# Side-chain chemistry at an antibody interface with a Bradyrhizobium PadR protein

The site on this PadR N-terminal domain-containing transcription regulator from Bradyrhizobium posed a problem of mixed chemistry. Its helices and adjoining loops placed acids, bases and amides beside a few hydrophobic side chains. A binder had to cover the nonpolar patches while giving partners to any polar groups it buried.

Target sequence: MPEPRLTSQGMRVLNAFIEAGHVELSGADISERTGMLSGTLYPILIRFREAGWLKDRWEDDSPIELGRPKKRFYRLTPSGQRAFERGQEKAMSGAIAWAR

Starting antibody Fv: VH: DVQLQESGPSLVKPSQTLSLTCSVTGDSITRSYWSWIRKFPGNRLEYMGFVSPYGTTRYNPSLKSRISITRDTSKNQYYLDLNSVTTEDTATYYCANTVRGYWGQGTLVTVSA VL: DIVLTQSPATLSVTPGNSVSLSCRASQSDASFVHWYQQKSHESPRLLIKYDTERLSGIPSRFSGSGSGTDFTLSINSVETEDFGMYFCQQNFLYPYTFGGGTKLEIK

Computed backbone of the complex, before any changes:
């Protein structure tokens, strides 16, 4: 499966996990940290999950205990961290002169 | 050819603030993560924290209330402030970009009355 | 915190012989390690990233392997310039941690 294109928006998504201290983040947490709306954010999350750069899970607690629907949480994988690092190296070297 | 150079005092008295500067040449500090790491006598290394490309920081919990990392993008420098030092803070302090493997030469800071 | 335990603490070797340095993580969640060399009066030098990825300019006698909690740095045919300290490091789980080091010295 081809790896997704790593844009500046994708870099910001992966960076959110680094800045949070490598903890799990919900889609809402990522939206808040990146300033991205759901229409832009969720296609990126789907592509990164499919690439194995993020791993997701549902909340453990039931909706009854939560008083709301379960949230989906995401976590950065080792391959995702490696991908982020390669993106930074390309940006520093000028190999990615333009990324959206 | 990214180069990092630490500068600051080599001797600090207990209870004072240890302040160090890292000067970076060959790259913009806004494009990567920049770290402070220290090596204690006896060869133990401790990762202290980083400043992100966006200016945000993350600190080792062991230093949480004492550490501050800041940057000045116009000077291409970033800084370490470590408050309320004790003799236990005597170490060689390095600034580093660990992603790329770039390290400063290190500066020995001794905390002594 | 992830503890990285390096063994042996000191390794004496005659140049020309091969050695293996061990790094064991306290949890499999560490996923990978990076390897540094530090000679006297020098800064740490990054040798290998992500268990096996040798950096440009690092001699091919250095190689890394590992899985789970067990990671190894191998040096084939140790040369006199290889003596010094070797550290493993993890930066996947916060706080980032280093191993205690292995001193490689002349026998």
């Amino acid at each position: 499966m081809p790896e997704p294109r790593l844009t500046s928006q994708g870099m910001r998504v992966l960076n959110a996990f680094i800045e949070a201290g490598h903890v799990e983040l919900s889609g809402a947490d990522i939206s808040e940290r990146t300033g991205m709306l759901s229409g832009t954010l969720y296609p990126i999350l789907i592509r990164f999950r499919e690439a194995g750069w993020l791993k997701d899970r549902w909340e453990d607690d039931s909706p009854i205990e939560l008083g709301r629907p379960k949230k989906r949480f995401y976590r950065l994988t080792p391959s995702g961290q490696r991908a982020f690092e390669r993106g930074q190296e390309k940006a520093m070297s000028g190999a990615i002169a333009w990324a959206r | 050819d990214v180069q990092l150079q630490e500068s600051g005092p080599s001797l600090v008295k207990p209870s004072q603030t240890l302040s160090l500067t890292c000067s970076v040449t060959g790259d913009s500090i806004t494009r990567s993560y920049w770290s402070w790491i220290r090596k204690f006598p006896g060869n133990r290394l401790e990762y202290m924290g980083f400043v992100s490309p966006y200016g945000t920081t993350r600190y080792n919990p062991s230093l949480k209330s004492r550490i501050s990392i800041t940057r000045d993008t116009s000077k291409n420098q970033y800084y370490l402030d470590l408050n309320s030092v004790t003799t236990e803070d005597t170490a060689t302090y390095y600034c580093a970009n660990t992603v790329r493997g770039y390290w400063g030469q290190g500066t020995l800071v001794t905390v002594s009355a | 915190d992830i503890v990285l335990t390096q063994s042996p603490a000191t390794l004496s070797v005659t140049p020309g012989n091969s050695v293996s340095l061990s790094c064991r993580a306290s949890q499999s969640d560490a996923s990978f390690v990076h390897w540094y060399q530090q000679k006297s009066h020098e800064s740490p030098r990054l040798l290998i990233k992500y268990d096996t990825e040798r950096l440009s300019g690092i001699p091919s006698r250095f190689s890394g392997s590992g899985s789970g909690t067990d990671f190894t740095l191998s040096i084939n045919s140790v040369e006199t310039e290889d003596f010094g300290m070797y550290f493993c490091q993890q930066n996947f789980l916060y706080p980032y941690t280093f191993g205690g080091g292995t001193k490689l010295e002349i026998k």

HC and LC mark the antibody's heavy and light chains, and residues without either label belong to the target. Numbering runs sequentially along each chain shown, not by an antibody scheme. All structures and effects on binding were computed, not measured.

In the starting model, the HC faced N15, I18 and E19, while the LC covered H22 and the stretch around P78, Q81, R82 and E85. Each variant was made from the best design so far and compared with it.

## 1. HC Y54D and LC F32E

HC Y54D with LC F32E was predicted to bind far worse than the starting design. HC Y54, in CDR-H2, had packed against N15, and LC F32, in CDR-L1, against P78. The variant could not be placed reliably on the target, so its contacts were unknown. An aspartate near E19 may have been repelled, and a glutamate may have been costly to bury against proline, but the two effects could not be separated.

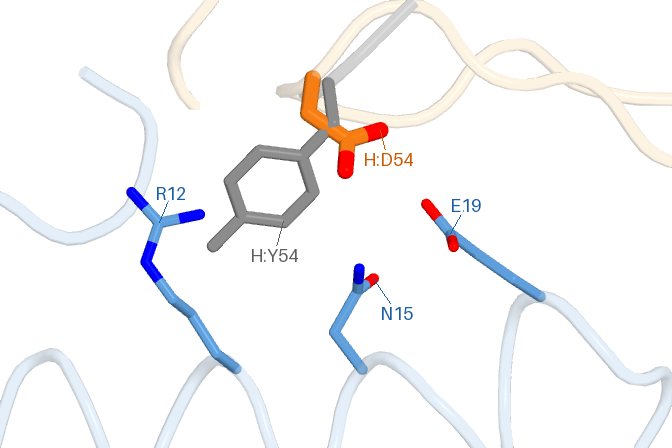
HC Y54D near R12, N15 and E19, with the old side chain in gray, the new one in orange and target residues in blue. These views use one predicted model apiece and draw its polar contacts as dashes; the discussion ignores those that don't recur across predictions.

## 2. HC P53Y and HC Y54R

The CDR-H2 pair HC P53Y and HC Y54R underperformed in silico. HC P53 had made no consistent contact, whereas the tyrosine hydrogen-bonded to N15 and packed against N15, W98 and A99. HC R54 traded the old packing on N15 for a salt bridge with E19, while HC S52 lost its packing on E19. The new contacts looked favorable and did not explain the result, although added bulk or the loss of proline's rigidity may have unsettled the loop.

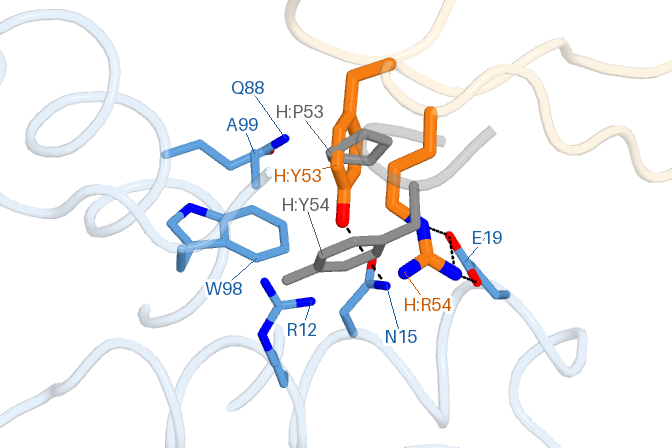
HC P53Y and HC Y54R with N15, E19, W98 and A99.

## 3. LC N91S

LC N91S was expected to reduce affinity sharply. In CDR-L3, LC N91 had held Q81 through both a side-chain and a backbone hydrogen bond. With serine, no dependable complex emerged. The shorter side chain perhaps could not reach Q81 or support the loop as the amide had.

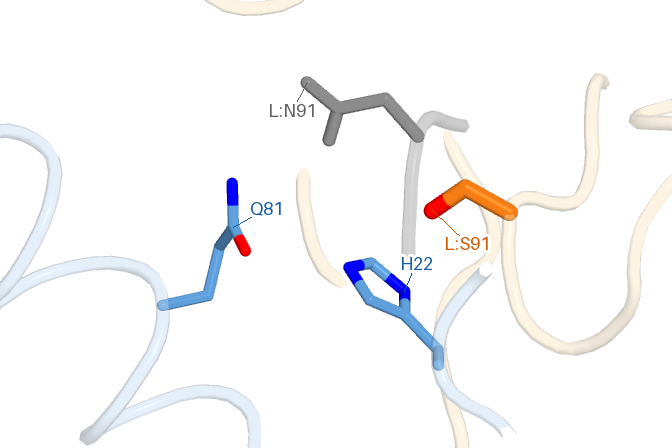
LC N91S beside H22 and Q81.

## 4. HC V99I and LC Y96L

Combining HC V99I with LC Y96L was expected to hurt badly. HC V99, in CDR-H3, had rested against E85, and LC Y96, in CDR-L3, had both packed on H22 and hydrogen-bonded to it. The variant's binding geometry was uncertain. Isoleucine added only one carbon, whereas leucine removed a ring and a hydroxyl suited to histidine, making LC Y96L the likelier cause, though it was not tested alone.

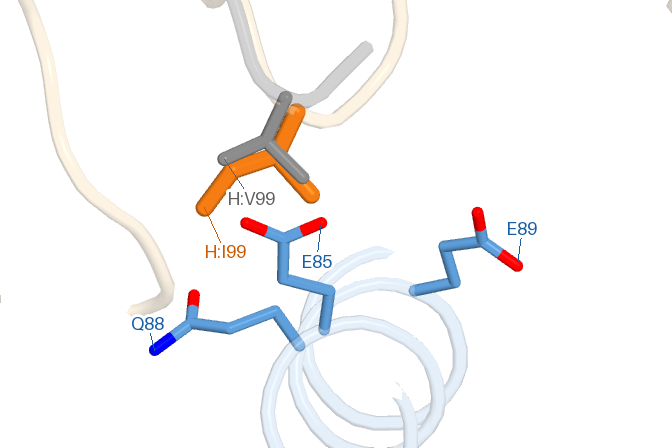
HC V99I near E85, Q88 and E89.

## 5. HC V99I and LC K49V

HC V99I with LC K49V was predicted to bind much worse. LC K49, a framework residue, had formed salt bridges with E85 and E89, next to where HC V99 packed. The prediction did not settle on an arrangement for the new complex. Valine could not compensate those acids, a plausible reason for the drop, but the shared HC V99I could not yet be ruled out.

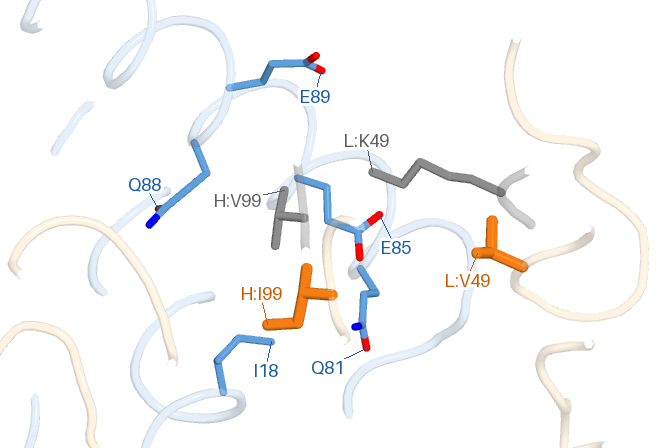
HC V99I and LC K49V with Q81, E85, Q88 and E89.

## 6. HC S52I

On its own, HC S52I underperformed by a wide margin in silico. The CDR-H2 serine had sat against E19 and hydrogen-bonded to it, and its replacement left no trustworthy model of the complex. Isoleucine is bulkier and has no side-chain donor, so it probably crowded the carboxylate while depriving it of a partner.

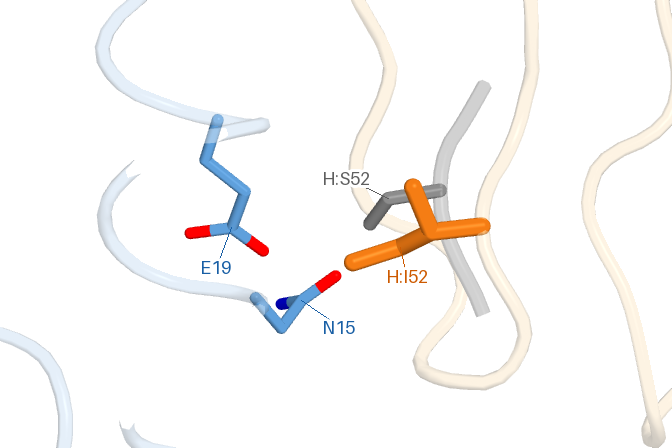
HC S52I next to N15 and E19.

## 7. LC F92I

A large loss of affinity was expected from LC F92I. This CDR-L3 phenylalanine had lain across L76, T77 and P78 while its backbone hydrogen-bonded to H22. The isoleucine variant had no well-defined position on the target. Hydrophobicity alone was apparently insufficient, perhaps because a branched chain could not cover this surface as the flat ring had.

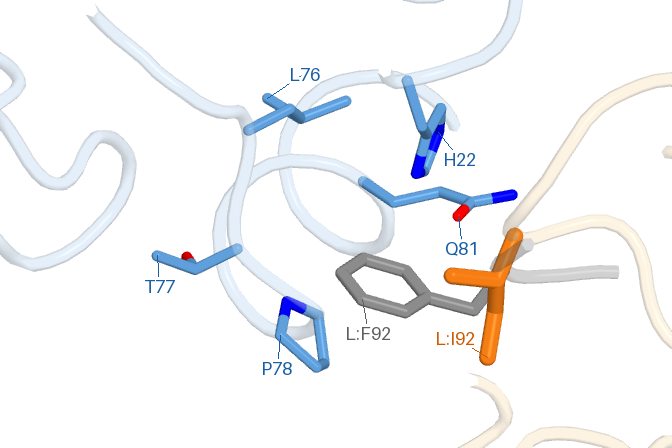
LC F92I with H22, L76, T77, P78 and Q81.

## 8. HC F50I, HC T56A and LC K49Y

Together, HC F50I, HC T56A and LC K49Y were predicted to bind far worse. In CDR-H2, HC F50 had packed on I18 and HC T56 had hydrogen-bonded to E19, while LC K49 had paired with E85 and E89. No reliable structure showed what replaced these contacts. Both variants lacking the lysine had now fared poorly, consistent with a need for positive charge there, although neither isolated it.

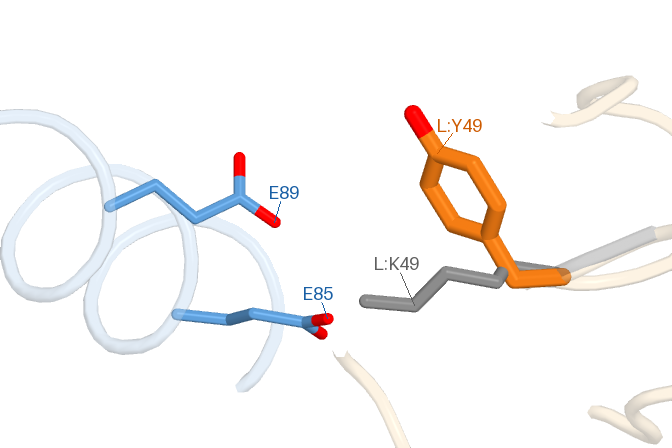
LC K49Y near E85 and E89, with the variant superimposed on the earlier design's pose.

## 9. LC Y96W

LC Y96W was expected to hurt. The tyrosine's hydrogen bond and packing with H22 disappeared, and tryptophan only grazed I18. Elsewhere, HC R58 exchanged packing on G21 for a hydrogen bond to the E19 backbone, and LC K49 lost its salt bridge with E89. Taken with the leucine variant, this suggested that H22 was best served by tyrosine's particular shape and hydroxyl.

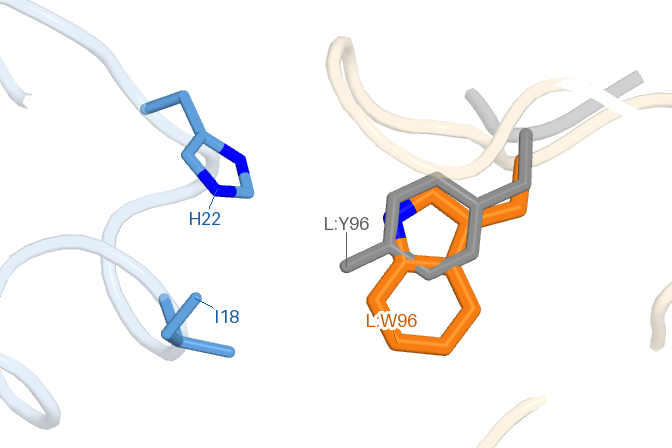
LC Y96W with I18 and H22.

## 10. HC F50L, HC S52R and HC Y54R

The CDR-H2 substitutions HC F50L, HC S52R and HC Y54R underperformed heavily in silico. The original residues had contacted I18, E19 and N15, respectively, and the variant gave no credible binding mode. Arginine can pair with glutamate, but two long cations may have been too much for the space around E19, particularly with R12 nearby. The leucine's share was unknown.

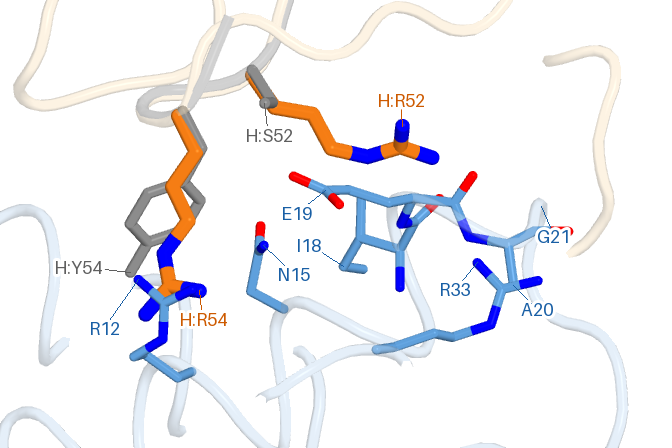
HC S52R and HC Y54R near R12, N15, I18 and E19, with the variant overlaid on the earlier design's pose.

## 11. HC Y33N

HC Y33N was expected to reduce affinity. The CDR-H1 tyrosine had hydrogen-bonded to N15 and packed against I18, F84 and Q88, whereas asparagine made only glancing contact with all four. HC R31 gained a hydrogen bond to the A91 backbone, but three other contacts vanished: HC R58 with G21, LC K49 with E89, and the LC Y96 hydrogen bond to H22. The ring seemed to fill a nonpolar patch and help seat both chains.

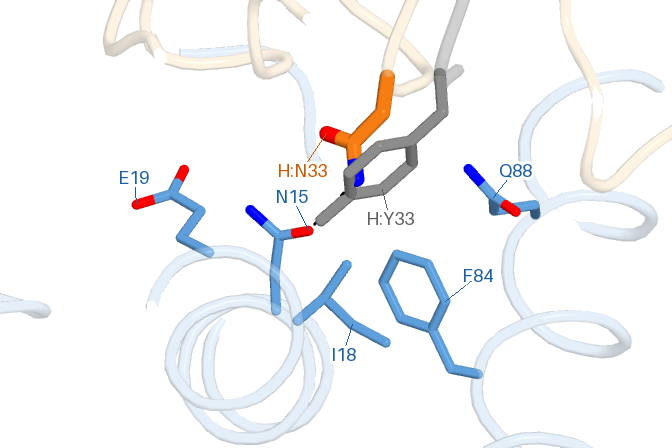
HC Y33N among N15, I18, F84 and Q88.

## 12. HC Y54S

HC Y54S was predicted to bind far better, and it replaced the starting design as the best design so far. Serine gave up the tyrosine's packing on N15 and hydrogen-bonded to E19. HC Y33 gained packing on N15 and HC R58 bonded to the E19 backbone, while HC T56 lost its hydrogen bond to E19. A small, neutral donor apparently let CDR-H2 settle around the glutamate, something the earlier acidic and bulky replacements may not have allowed.

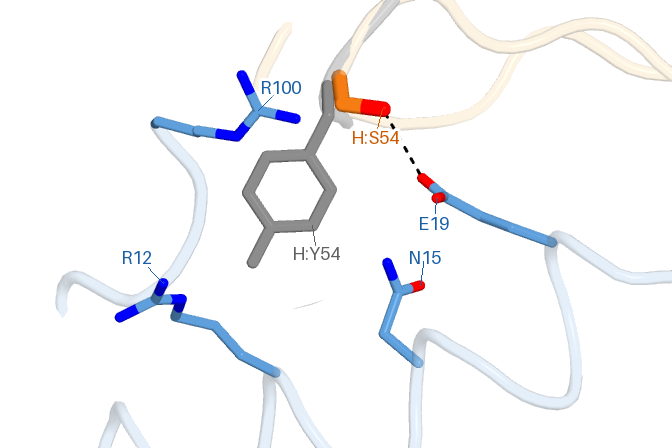
HC Y54S with the target's R12, N15, E19 and R100.

## 13. HC R58I, LC Y50W and LC F92Y

HC R58I, LC Y50W and LC F92Y together were predicted to bind worse than the HC Y54S design. In CDR-H2, HC I58 packed on E19 and G21 but could not reproduce the arginine's hydrogen bonds to the E19 and A20 backbone. In CDR-L2, LC W50 kept the tyrosine's contacts with R82 and E85 and added R86. LC Y92 retained P78 and the backbone bond to H22, but left L76 and T77 for Q81.

LC N91 also switched a hydrogen bond from Q81 to E85, and HC Y33 lost its packing on N15. The missing arginine bonds were a plausible cost, though no single substitution could be blamed.

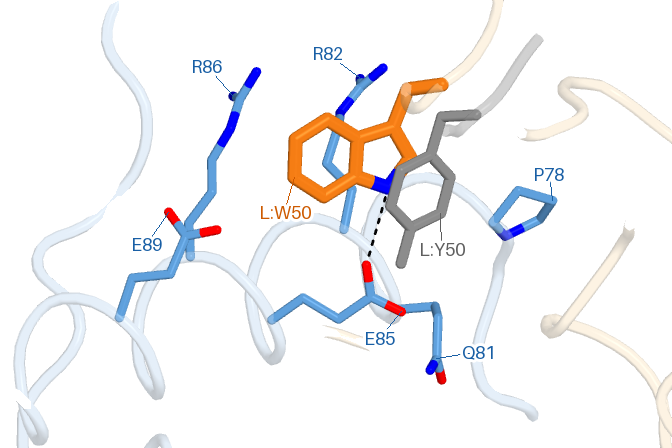
LC Y50W near Q81, R82, E85 and R86.

## 14. HC R31E, LC F32M and LC F92N

The set HC R31E, LC F32M and LC F92N was expected to hurt severely. HC R31, in CDR-H1, had only brushed Q88, A91 and M92, while the two phenylalanines had both packed on P78. The variant's placement was too uncertain to assign contacts. Removing both rings may have stripped the proline of its cover, which would agree with the poor prediction for LC F92I.

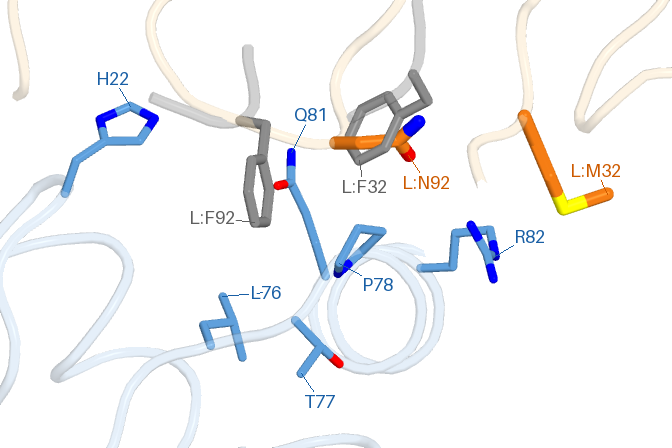
LC F32M and LC F92N around H22, L76, T77 and P78.

## 15. HC V99I, LC A30E and LC F32A

HC V99I, LC A30E and LC F32A outperformed the best design so far in silico, and all three were carried forward. HC I99 packed on E85 as valine had. In CDR-L1, LC A30 had lacked a stable contact, but glutamate formed a salt bridge with K55 and packed against K55 and P78. LC A32 lost the phenylalanine's contact with P78. LC Y50 gained a hydrogen bond to the R82 backbone, and LC F92 shifted from T77 toward Q81.

The new charge pair was an attractive explanation but was not isolated. The result did show that HC I99 could be tolerated and that the ring at LC position 32 was dispensable in this setting.

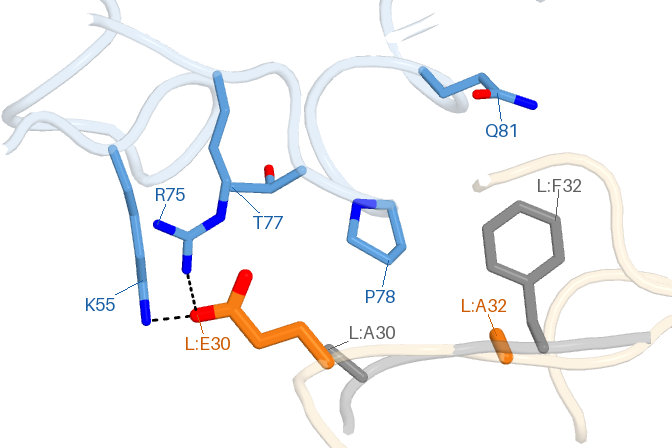
LC A30E and LC F32A near K55, R75 and P78.

## 16. HC T56V and LC D29I

HC T56V with LC D29I was expected to enhance affinity further, and both were kept. HC T56 had only packed against E19 since the HC Y54S substitution, so the similarly shaped valine preserved the contact while shedding a seemingly spare hydroxyl. In CDR-L1, LC D29 had made no lasting contact, and isoleucine only skimmed P78.

LC A32 gained packing on P78, and LC Y50 on P78 and Q81. LC E30 lost its packing on K55 but kept the salt bridge, while the hydrogen bond from LC Y50 to the R82 backbone and that from the LC N91 backbone to Q81 disappeared. Closer packing around P78 may have outweighed these losses, but neither substitution could be credited alone.

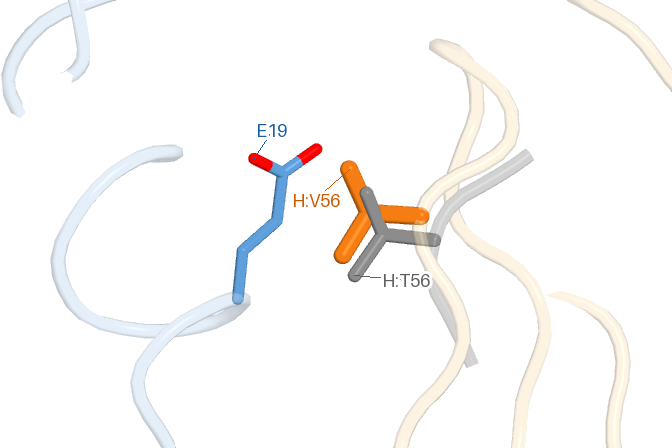
HC T56V beside E19.

## The final design

The best design overall was variant 16, which carried HC Y54S, HC T56V, HC V99I, LC D29I, LC A30E and LC F32A. It was predicted to bind far better than the starting design, and its interface was modelled with confidence.

Final sequence: VH: DVQLQESGPSLVKPSQTLSLTCSVTGDSITRSYWSWIRKFPGNRLEYMGFVSPSGVTRYNPSLKSRISITRDTSKNQYYLDLNSVTTEDTATYYCANTIRGYWGQGTLVTVSA VL: DIVLTQSPATLSVTPGNSVSLSCRASQSIESAVHWYQQKSHESPRLLIKYDTERLSGIPSRFSGSGSGTDFTLSINSVETEDFGMYFCQQNFLYPYTFGGGTKLEIK

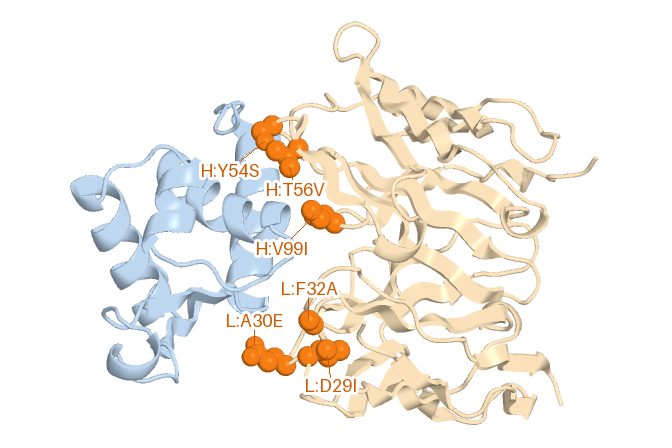
The whole final complex, with the target in pale blue, the binder in pale orange and side chains that differ from the start as orange spheres.

## What the predictions favored at this site

Around E19, the predictions favored small hydroxyl donors at HC positions 52 and 54, with HC F50 and HC V56 packing alongside and HC R58 bonding to the target backbone. HC Y54S was the only gain traced to a single substitution. Three aromatic residues appeared to carry much of the remaining interface: HC Y33 against N15, I18 and F84, LC Y96 against H22, and LC F92 against P78 and, in the final model, R75. LC Y50 spanned the helix from P78 to E85.

Complementary charges completed the modelled interface, with LC K49 facing E85, LC E53 facing R82, and LC E30 facing K55 and R75, though none was tested alone. LC N91 was preferred over serine, even though its contacts with Q81 did not persist.

The predictions argued against bulk at HC position 52, against shrinking HC Y33, and against replacing LC F92 or LC Y96, even with another hydrophobic residue. With less certainty, because those substitutions came in groups, they also disfavored charge at HC position 54 and the removal of HC F50, HC R58 or LC K49.